# Tuning a minibinder against Craniofacial development protein 2-like

The target is Craniofacial development protein 2-like from Artemia franciscana, possibly a single domain of it.

Target sequence: MRTLDKFRIDIAGLSETRLTGFGTLNNETYHILYSGLETRKEAGVGMTLGSRAEKCLVDWEPINEQILRARFATSQAKLTVFVVYAPTNDTVDQIKNDFYRVLSNVVSKAHQHDIVTLCGDFNAKV

Starting binder: MEPEYIVQIYEKDGHKFATIIQKNPDGISGLTFWEIDPNVPDYNTTGPVKESELPEWIRELLR

Computed backbone of the complex, before any changes:
């Protein structure tokens, strides 16, 4: 029987990365996942990973320049985190509706028994 | 401006977990996930709250 250890996973959600495509940035100091537009250096989201978070990462997905998904395995649970950069209330309604439609779709596809949470600049209610 | 927090407590198979999201004014959001003592009281925010609105035991986790 394993003794209960306190696991702590730390991440940070980033917006306005202005990185194109998707990928990772790693060095001695930081580990970053990012998701941006294919060619334009504007918008973009990212996730910085603490040391434990990086080791627990199961998979991740660059959804678009406003949404990034990452999945982590802990000893007792799986966690899915979405980094979200929602449009402002001033944004044209069609753009807002499209964003929430995409967000709702990807959240609905999360594994059934995962803990699911959002971080970033979100006023996104499903 | 001061940070805002979103806290959720999850229960699964006799274990409790917390997520605490800190929304900073600069647009960076931190998320910390823990397995916590299963005997702590239930607590969940309904929306972002200021640190002063959090229970003391939650504020201690932020340190």
């Amino acid at each position: 029987m394993r003794t209960l250890d306190k696991f702590r996973i730390d991440i940070a959600g980033l917006s306005e990365t202005r990185l194109t495509g998707f990928g990772t940035l790693n060095n001695e100091t930081y580990h970053i996942l990012y998701s941006g537009l294919e060619t334009r250096k504007e918008a973009g989201v990212g996730m910085t990973l603490g040391s434990r978070a990086e080791k627990c990462l199961v998979d991740w997905e660059p959804i678009n320049e406003q949404i990034l998904r990452a999945r982590f395995a802990t000893s007792q649970a799986k966690l899915t985190v979405f980094v979200v950069y929602a449009p402002t209330n001033d944004t044209v309604d069609q753009i807002k509706n499209d964003f929430y439609r995409v967000l709702s779709n990807v959240v609905s596809k999360a594994h059934q028994h995962d803990i699911v949470t959002l971080c970033g600049d979100f006023n996104a209610k499903v | 401006m001061e940070p805002e927090y979103i806290v959720q407590i999850y229960e699964k198979d006799g274990h409790k977990f917390a997520t605490i999201i800190q929304k900073n004014p600069d647009g960076i959001s931190g998320l910390t996930f823990w397995e916590i003592d299963p005997n702590v009281p239930d607590y969940n925010t309904t929306g972002p709250v200021k640190e002063s609105e959090l229970p003391e035991w939650i504020r201690e986790l932020l340190r």

Nothing here was measured in a lab: every structure and every effect is a computer prediction.

## 1. F17→M

What happens when methionine replaces a phenylalanine on the binder's second strand? F17→M underperforms in silico, so the starting design remains the template, the best design so far on which each step builds. F17 rests against target Q76, A77 and I115, whereas the mutant cannot be placed reliably. Perhaps a flexible, unbranched chain fills this spot poorly.

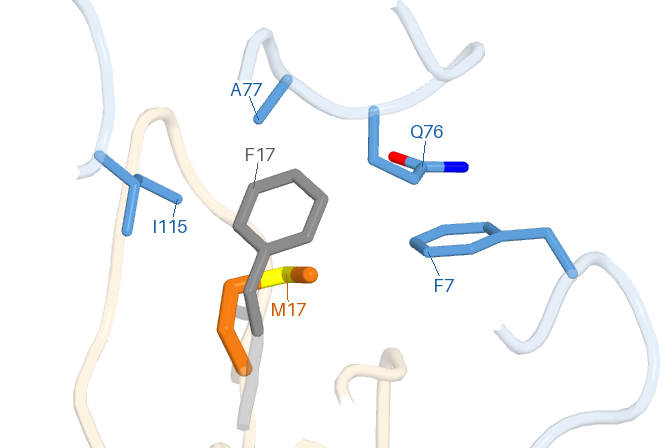
F17→M, with the old side chain in gray, the new one in orange, and target F7, Q76, A77 and I115 in blue. Only one of the repeated predictions is pictured each time, with dashes for its possible hydrogen bonds; only those that persist from model to model count as bonds in the text.

## 2. W34→M

How does methionine fare in place of the third strand's tryptophan? W34→M is predicted to boost binding and enters the template. Both side chains lie against target R8, and binder F33 loses its contact with target T74. The large ring appears dispensable, though these contacts do not explain the gain.

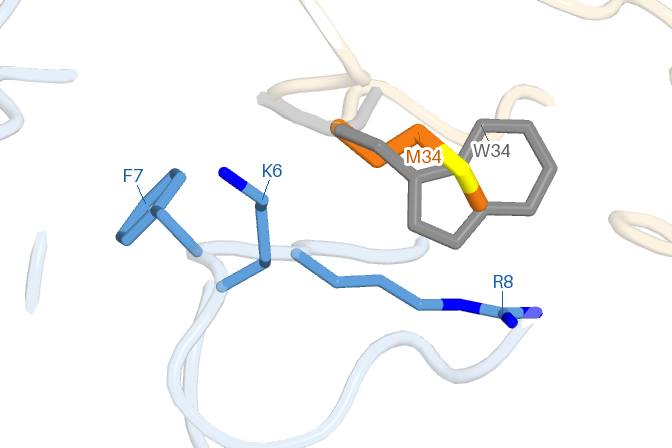
W34→M beside target K6, F7 and R8.

## 3. L61→T

Does a small polar residue in the binder's helix make a difference? L61→T leaves predicted binding about the same and is not kept. Leucine only grazes target R8, while threonine makes a backbone hydrogen bond to it, and binder E35 gains a salt bridge with target K6. New polar contacts need not add up to an advantage.

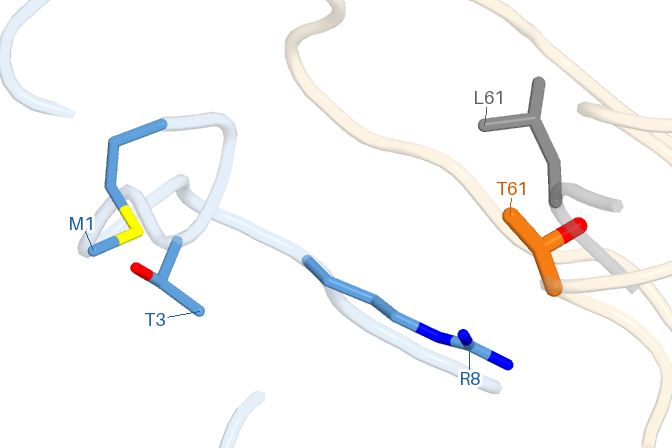
L61→T with target M1, T3 and R8.

## 4. I21→V

What comes of trimming one carbon from an isoleucine on the second strand? I21→V outperforms the template in silico and is carried forward with M34. Valine touches target C119 just as isoleucine does. The smaller branched side chain may fit more comfortably, but the contacts show no clear cause.

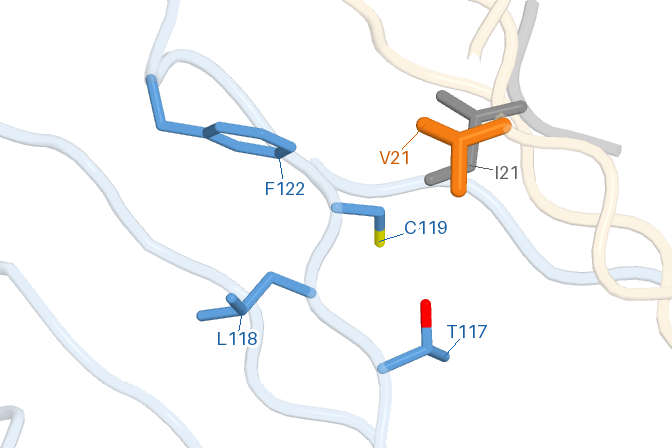
I21→V near target T117, L118, C119 and F122.

## 5. H15→K

Can lysine stand in for histidine on the same strand? H15→K is predicted to diminish binding, and histidine stays. Both lean on target Q76, and lysine even adds a hydrogen bond to it, so the contacts do not account for the loss. One possibility is the cost of holding a long, mobile chain still.

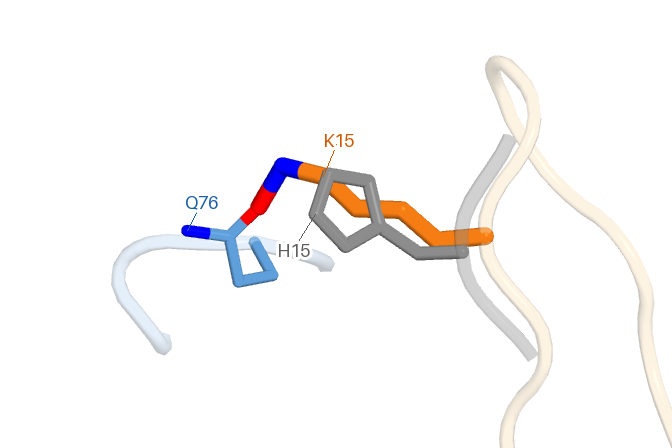
H15→K next to target Q76.

## 6. L61→F

What if the helix receives an aromatic ring? With L61→F the design holds level in silico, and the template keeps leucine. As with threonine, a glancing touch on target R8 becomes a backbone hydrogen bond. Three quite different residues perform alike, which suggests that this side chain matters little.

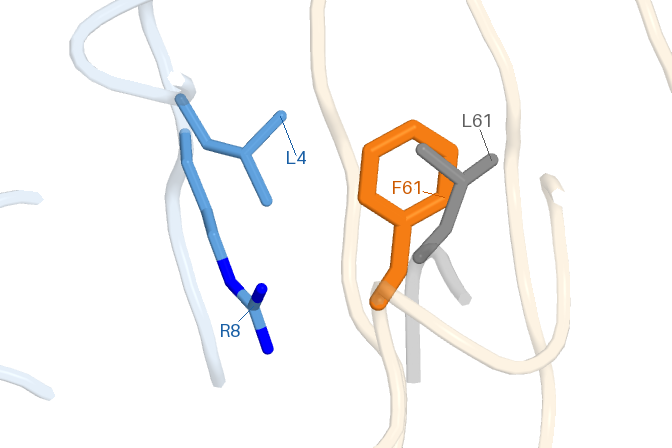
L61→F with target L4 and R8.

## 7. E35→V

How does the third strand respond when an acid becomes a small hydrophobe? E35→V underperforms by a wide margin in silico and is dropped. The backbone hydrogen bond with target F7 persists, valine adds packing against target F7 and Q76, and binder F33 regains target T74. None of that explains the fall, though a short, branched side chain with no polar group may suit this partly polar spot badly.

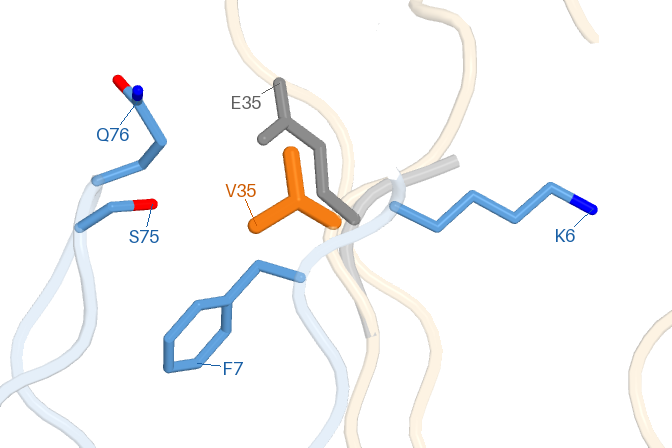
E35→V among target K6, F7, S75 and Q76.

## 8. S29→T

Does one extra methyl group on a third-strand serine matter? S29→T diminishes predicted binding, so serine is retained. Both residues pair backbone to backbone with target G13, touch target G120 and hydrogen-bond to its backbone, but threonine loses serine's contact with target C119. So close to the target's main chain, there may be little room for a branch.

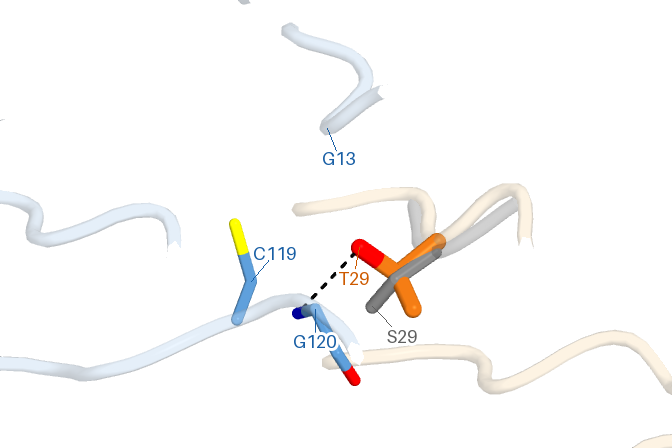
S29→T beside target G13, C119 and G120.

## 9. E35→Y

What does tyrosine do at binder position 35? E35→Y performs on a par with the template in silico and is not adopted. It preserves the backbone pairing with target F7, lies against target F7, T74 and Q76, and hydrogen-bonds to target T74, S75 and the Q76 backbone. Elsewhere, binder T32 gains a hydrogen bond to target R8, while binder T19 leaves target T117. The negative charge seems optional, and a long reach ending in a polar group may be what valine lacks.

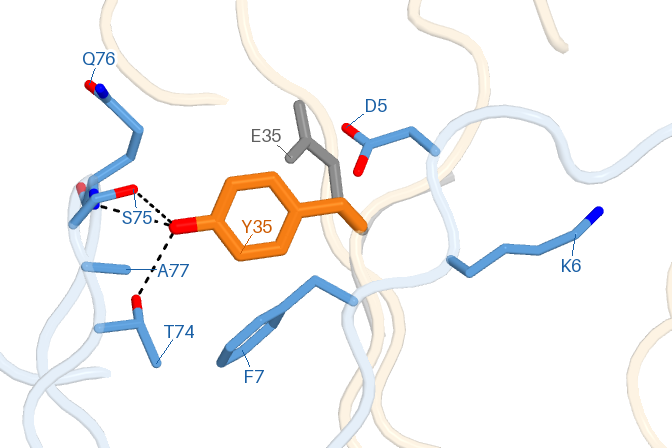
E35→Y with target K6, F7, T74, S75 and Q76 among the residues drawn.

## 10. S29→Q

And a longer polar side chain at binder position 29? S29→Q is predicted to diminish binding sharply and is set aside. The hydrogen bonds to target G13 and G120 survive, but the contact with target C119 goes. Binder V21, I28 and F33 also lose touch with target C119, L14 and F7, respectively. Together with threonine, this suggests a tight site where added bulk disturbs the surrounding fit.

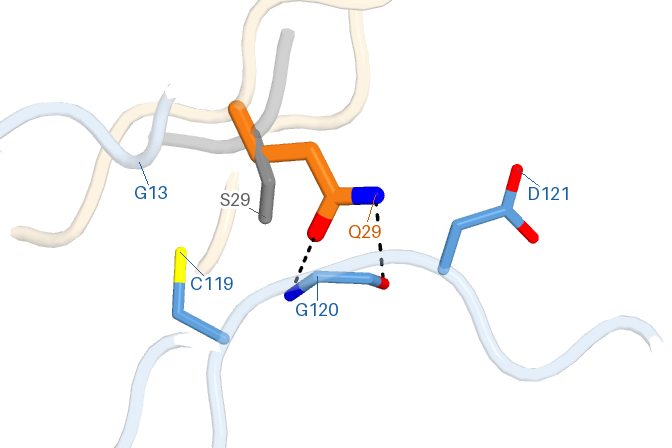
S29→Q near target G13, C119, G120 and D121.

## 11. T32→M

What follows from exchanging a third-strand threonine for a longer, nonpolar residue? T32→M underperforms in silico, leaving the template unchanged. Methionine still lies along target R8, but threonine's hydrogen bond to target D10 is gone. A hydroxyl is a good partner for a carboxylate, and its removal is the likely cost.

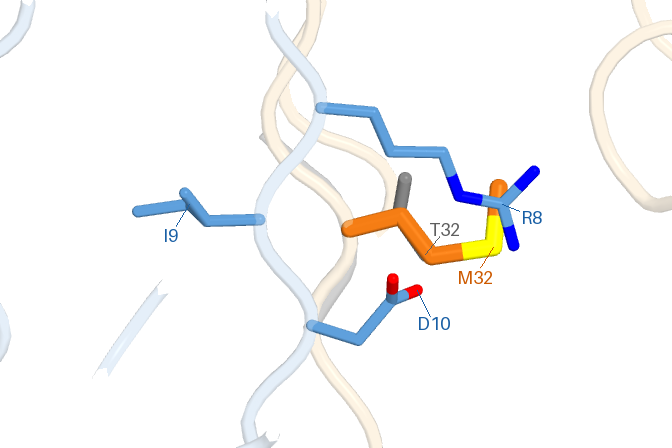
T32→M alongside target R8, I9 and D10.

## 12. F33→L

Can leucine do the job of the neighboring phenylalanine? Predicted binding drops steeply with F33→L, and the mutation is discarded. Binder F33 pairs its backbone with target I9 and sets its ring among target F7, I9, L79 and I115. The mutant has no dependable modelled arrangement, plausibly because leucine cannot span that broad hydrophobic patch.

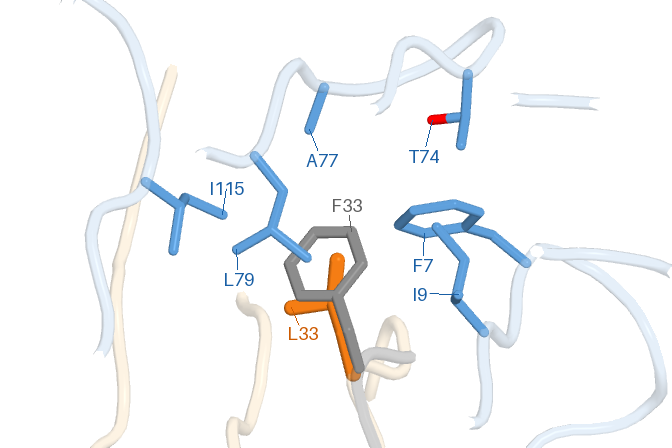
F33→L amid target F7, I9, T74, A77, L79 and I115.

## 13. Y10→F

What is the effect of removing a hydroxyl from the first strand's tyrosine? Y10→F underperforms the template in silico, so tyrosine remains. Either ring sits against target I115, although in the mutant binder I28 loses target L14. The hydroxyl shows no hydrogen bond to the target, so its contribution is unclear and may be indirect.

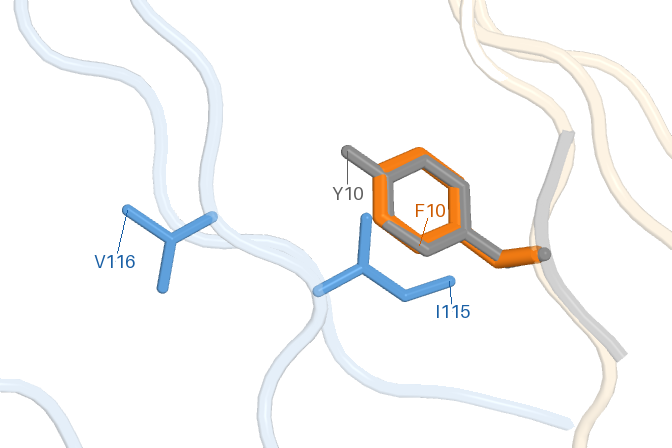
Y10→F beside target I115 and V116.

## 14. L31→R

How does arginine fare in the middle of the third strand? L31→R greatly diminishes predicted binding and is not kept. Binder L31 pairs with the backbone of target I11 and nestles among target I11, V81, T117 and C119. With arginine the binder finds no convincing placement, probably because a charge is costly to bury in such nonpolar surroundings.

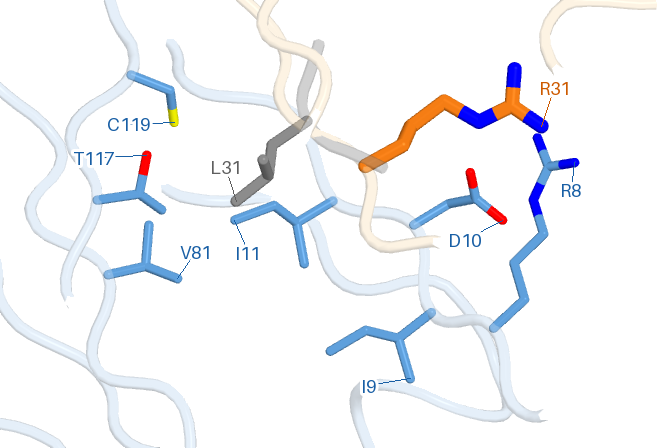
L31→R laid onto the earlier design's pose, with target R8, I9, D10, I11, V81, T117 and C119.

## 15. L31→K

Does the slimmer lysine behave differently there? L31→K also underperforms heavily in silico, and leucine stays. Where leucine fits against target I11, V81, T117 and C119, lysine leaves the modelled complex uncertain. Two differently shaped cations giving the same result point to a need for hydrophobic character.

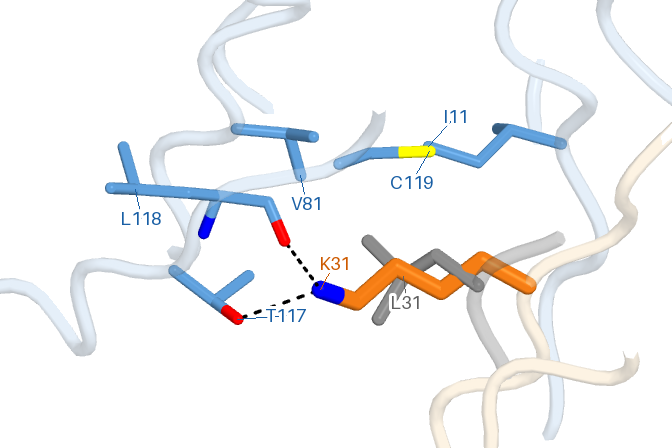
L31→K with target I11, V81, T117, L118 and C119.

## 16. K23→E

What does reversing a charge on the second strand bring? K23→E is predicted to diminish binding, so the template keeps lysine. K23 hydrogen-bonds to the backbone of target F122, while glutamate makes no consistent contact with the target. Lysine can donate to a backbone carbonyl and glutamate cannot, which may explain the difference.

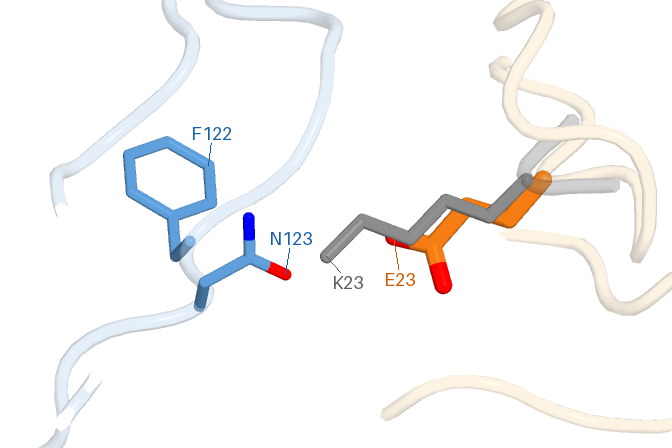
K23→E near target F122 and N123.

## 17. F17→L

How does leucine compare with phenylalanine at binder position 17? F17→L outperforms the template in silico and is adopted. Leucine keeps the contact with target Q76 and exchanges target A77 and I115 for F7. Binder F33 now reaches target T74, and binder E35 meets target Q76. Given methionine's result, the advantage may lie in a compact, branched shape that lets its neighbors settle.

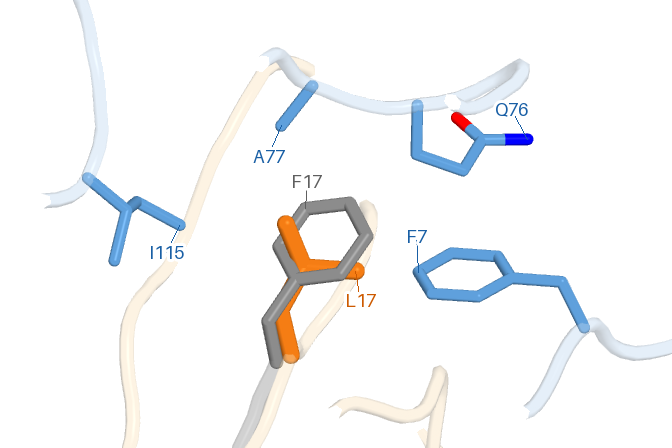
F17→L among target F7, Q76, A77 and I115.

## What this target wants from a binder

The best design combines W34→M, I21→V and F17→L. It far outperforms the starting binder in silico, and its interface is predicted with confidence.

Final binder: MEPEYIVQIYEKDGHKLATIVQKNPDGISGLTFMEIDPNVPDYNTTGPVKESELPEWIRELLR

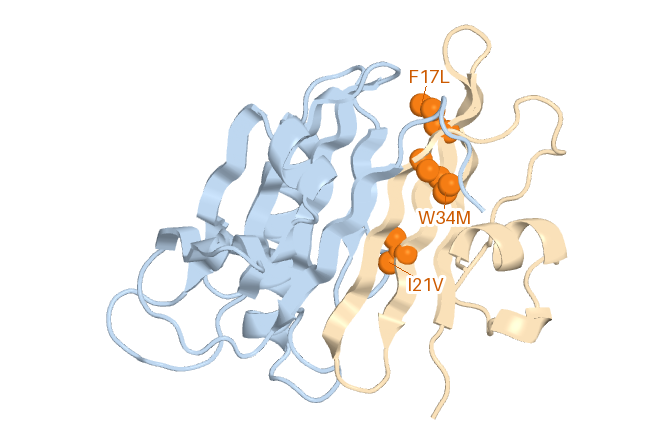
The whole final complex, with the target in pale blue, the binder in pale orange and the side chains that differ from the start as orange spheres.

The predictions favor a binder strand that pairs with the target's backbone, joining binder S29, L31, F33 and E35 to target G13, I11, I9 and F7. Along that strand they favor a small serine at 29, a hydrophobic leucine at 31, a hydroxyl at 32 for target D10, and a broad aromatic ring at 33. Methionine is preferred to tryptophan at 34, and position 35 accepts glutamate or tyrosine.

On the binder's other strands, the predictions favor compact, branched hydrophobes at 17 and 21, along with Y10 against target I115, H15 against target Q76 and lysine at 23. Position 61 in the helix appears tolerant.

They disfavor most strongly a positive charge at binder position 31, a long side chain at 29, leucine at 33 and valine at 35. Extra contacts alone are a poor guide: several mutations add them without any predicted benefit, while each mutation retained makes a side chain smaller.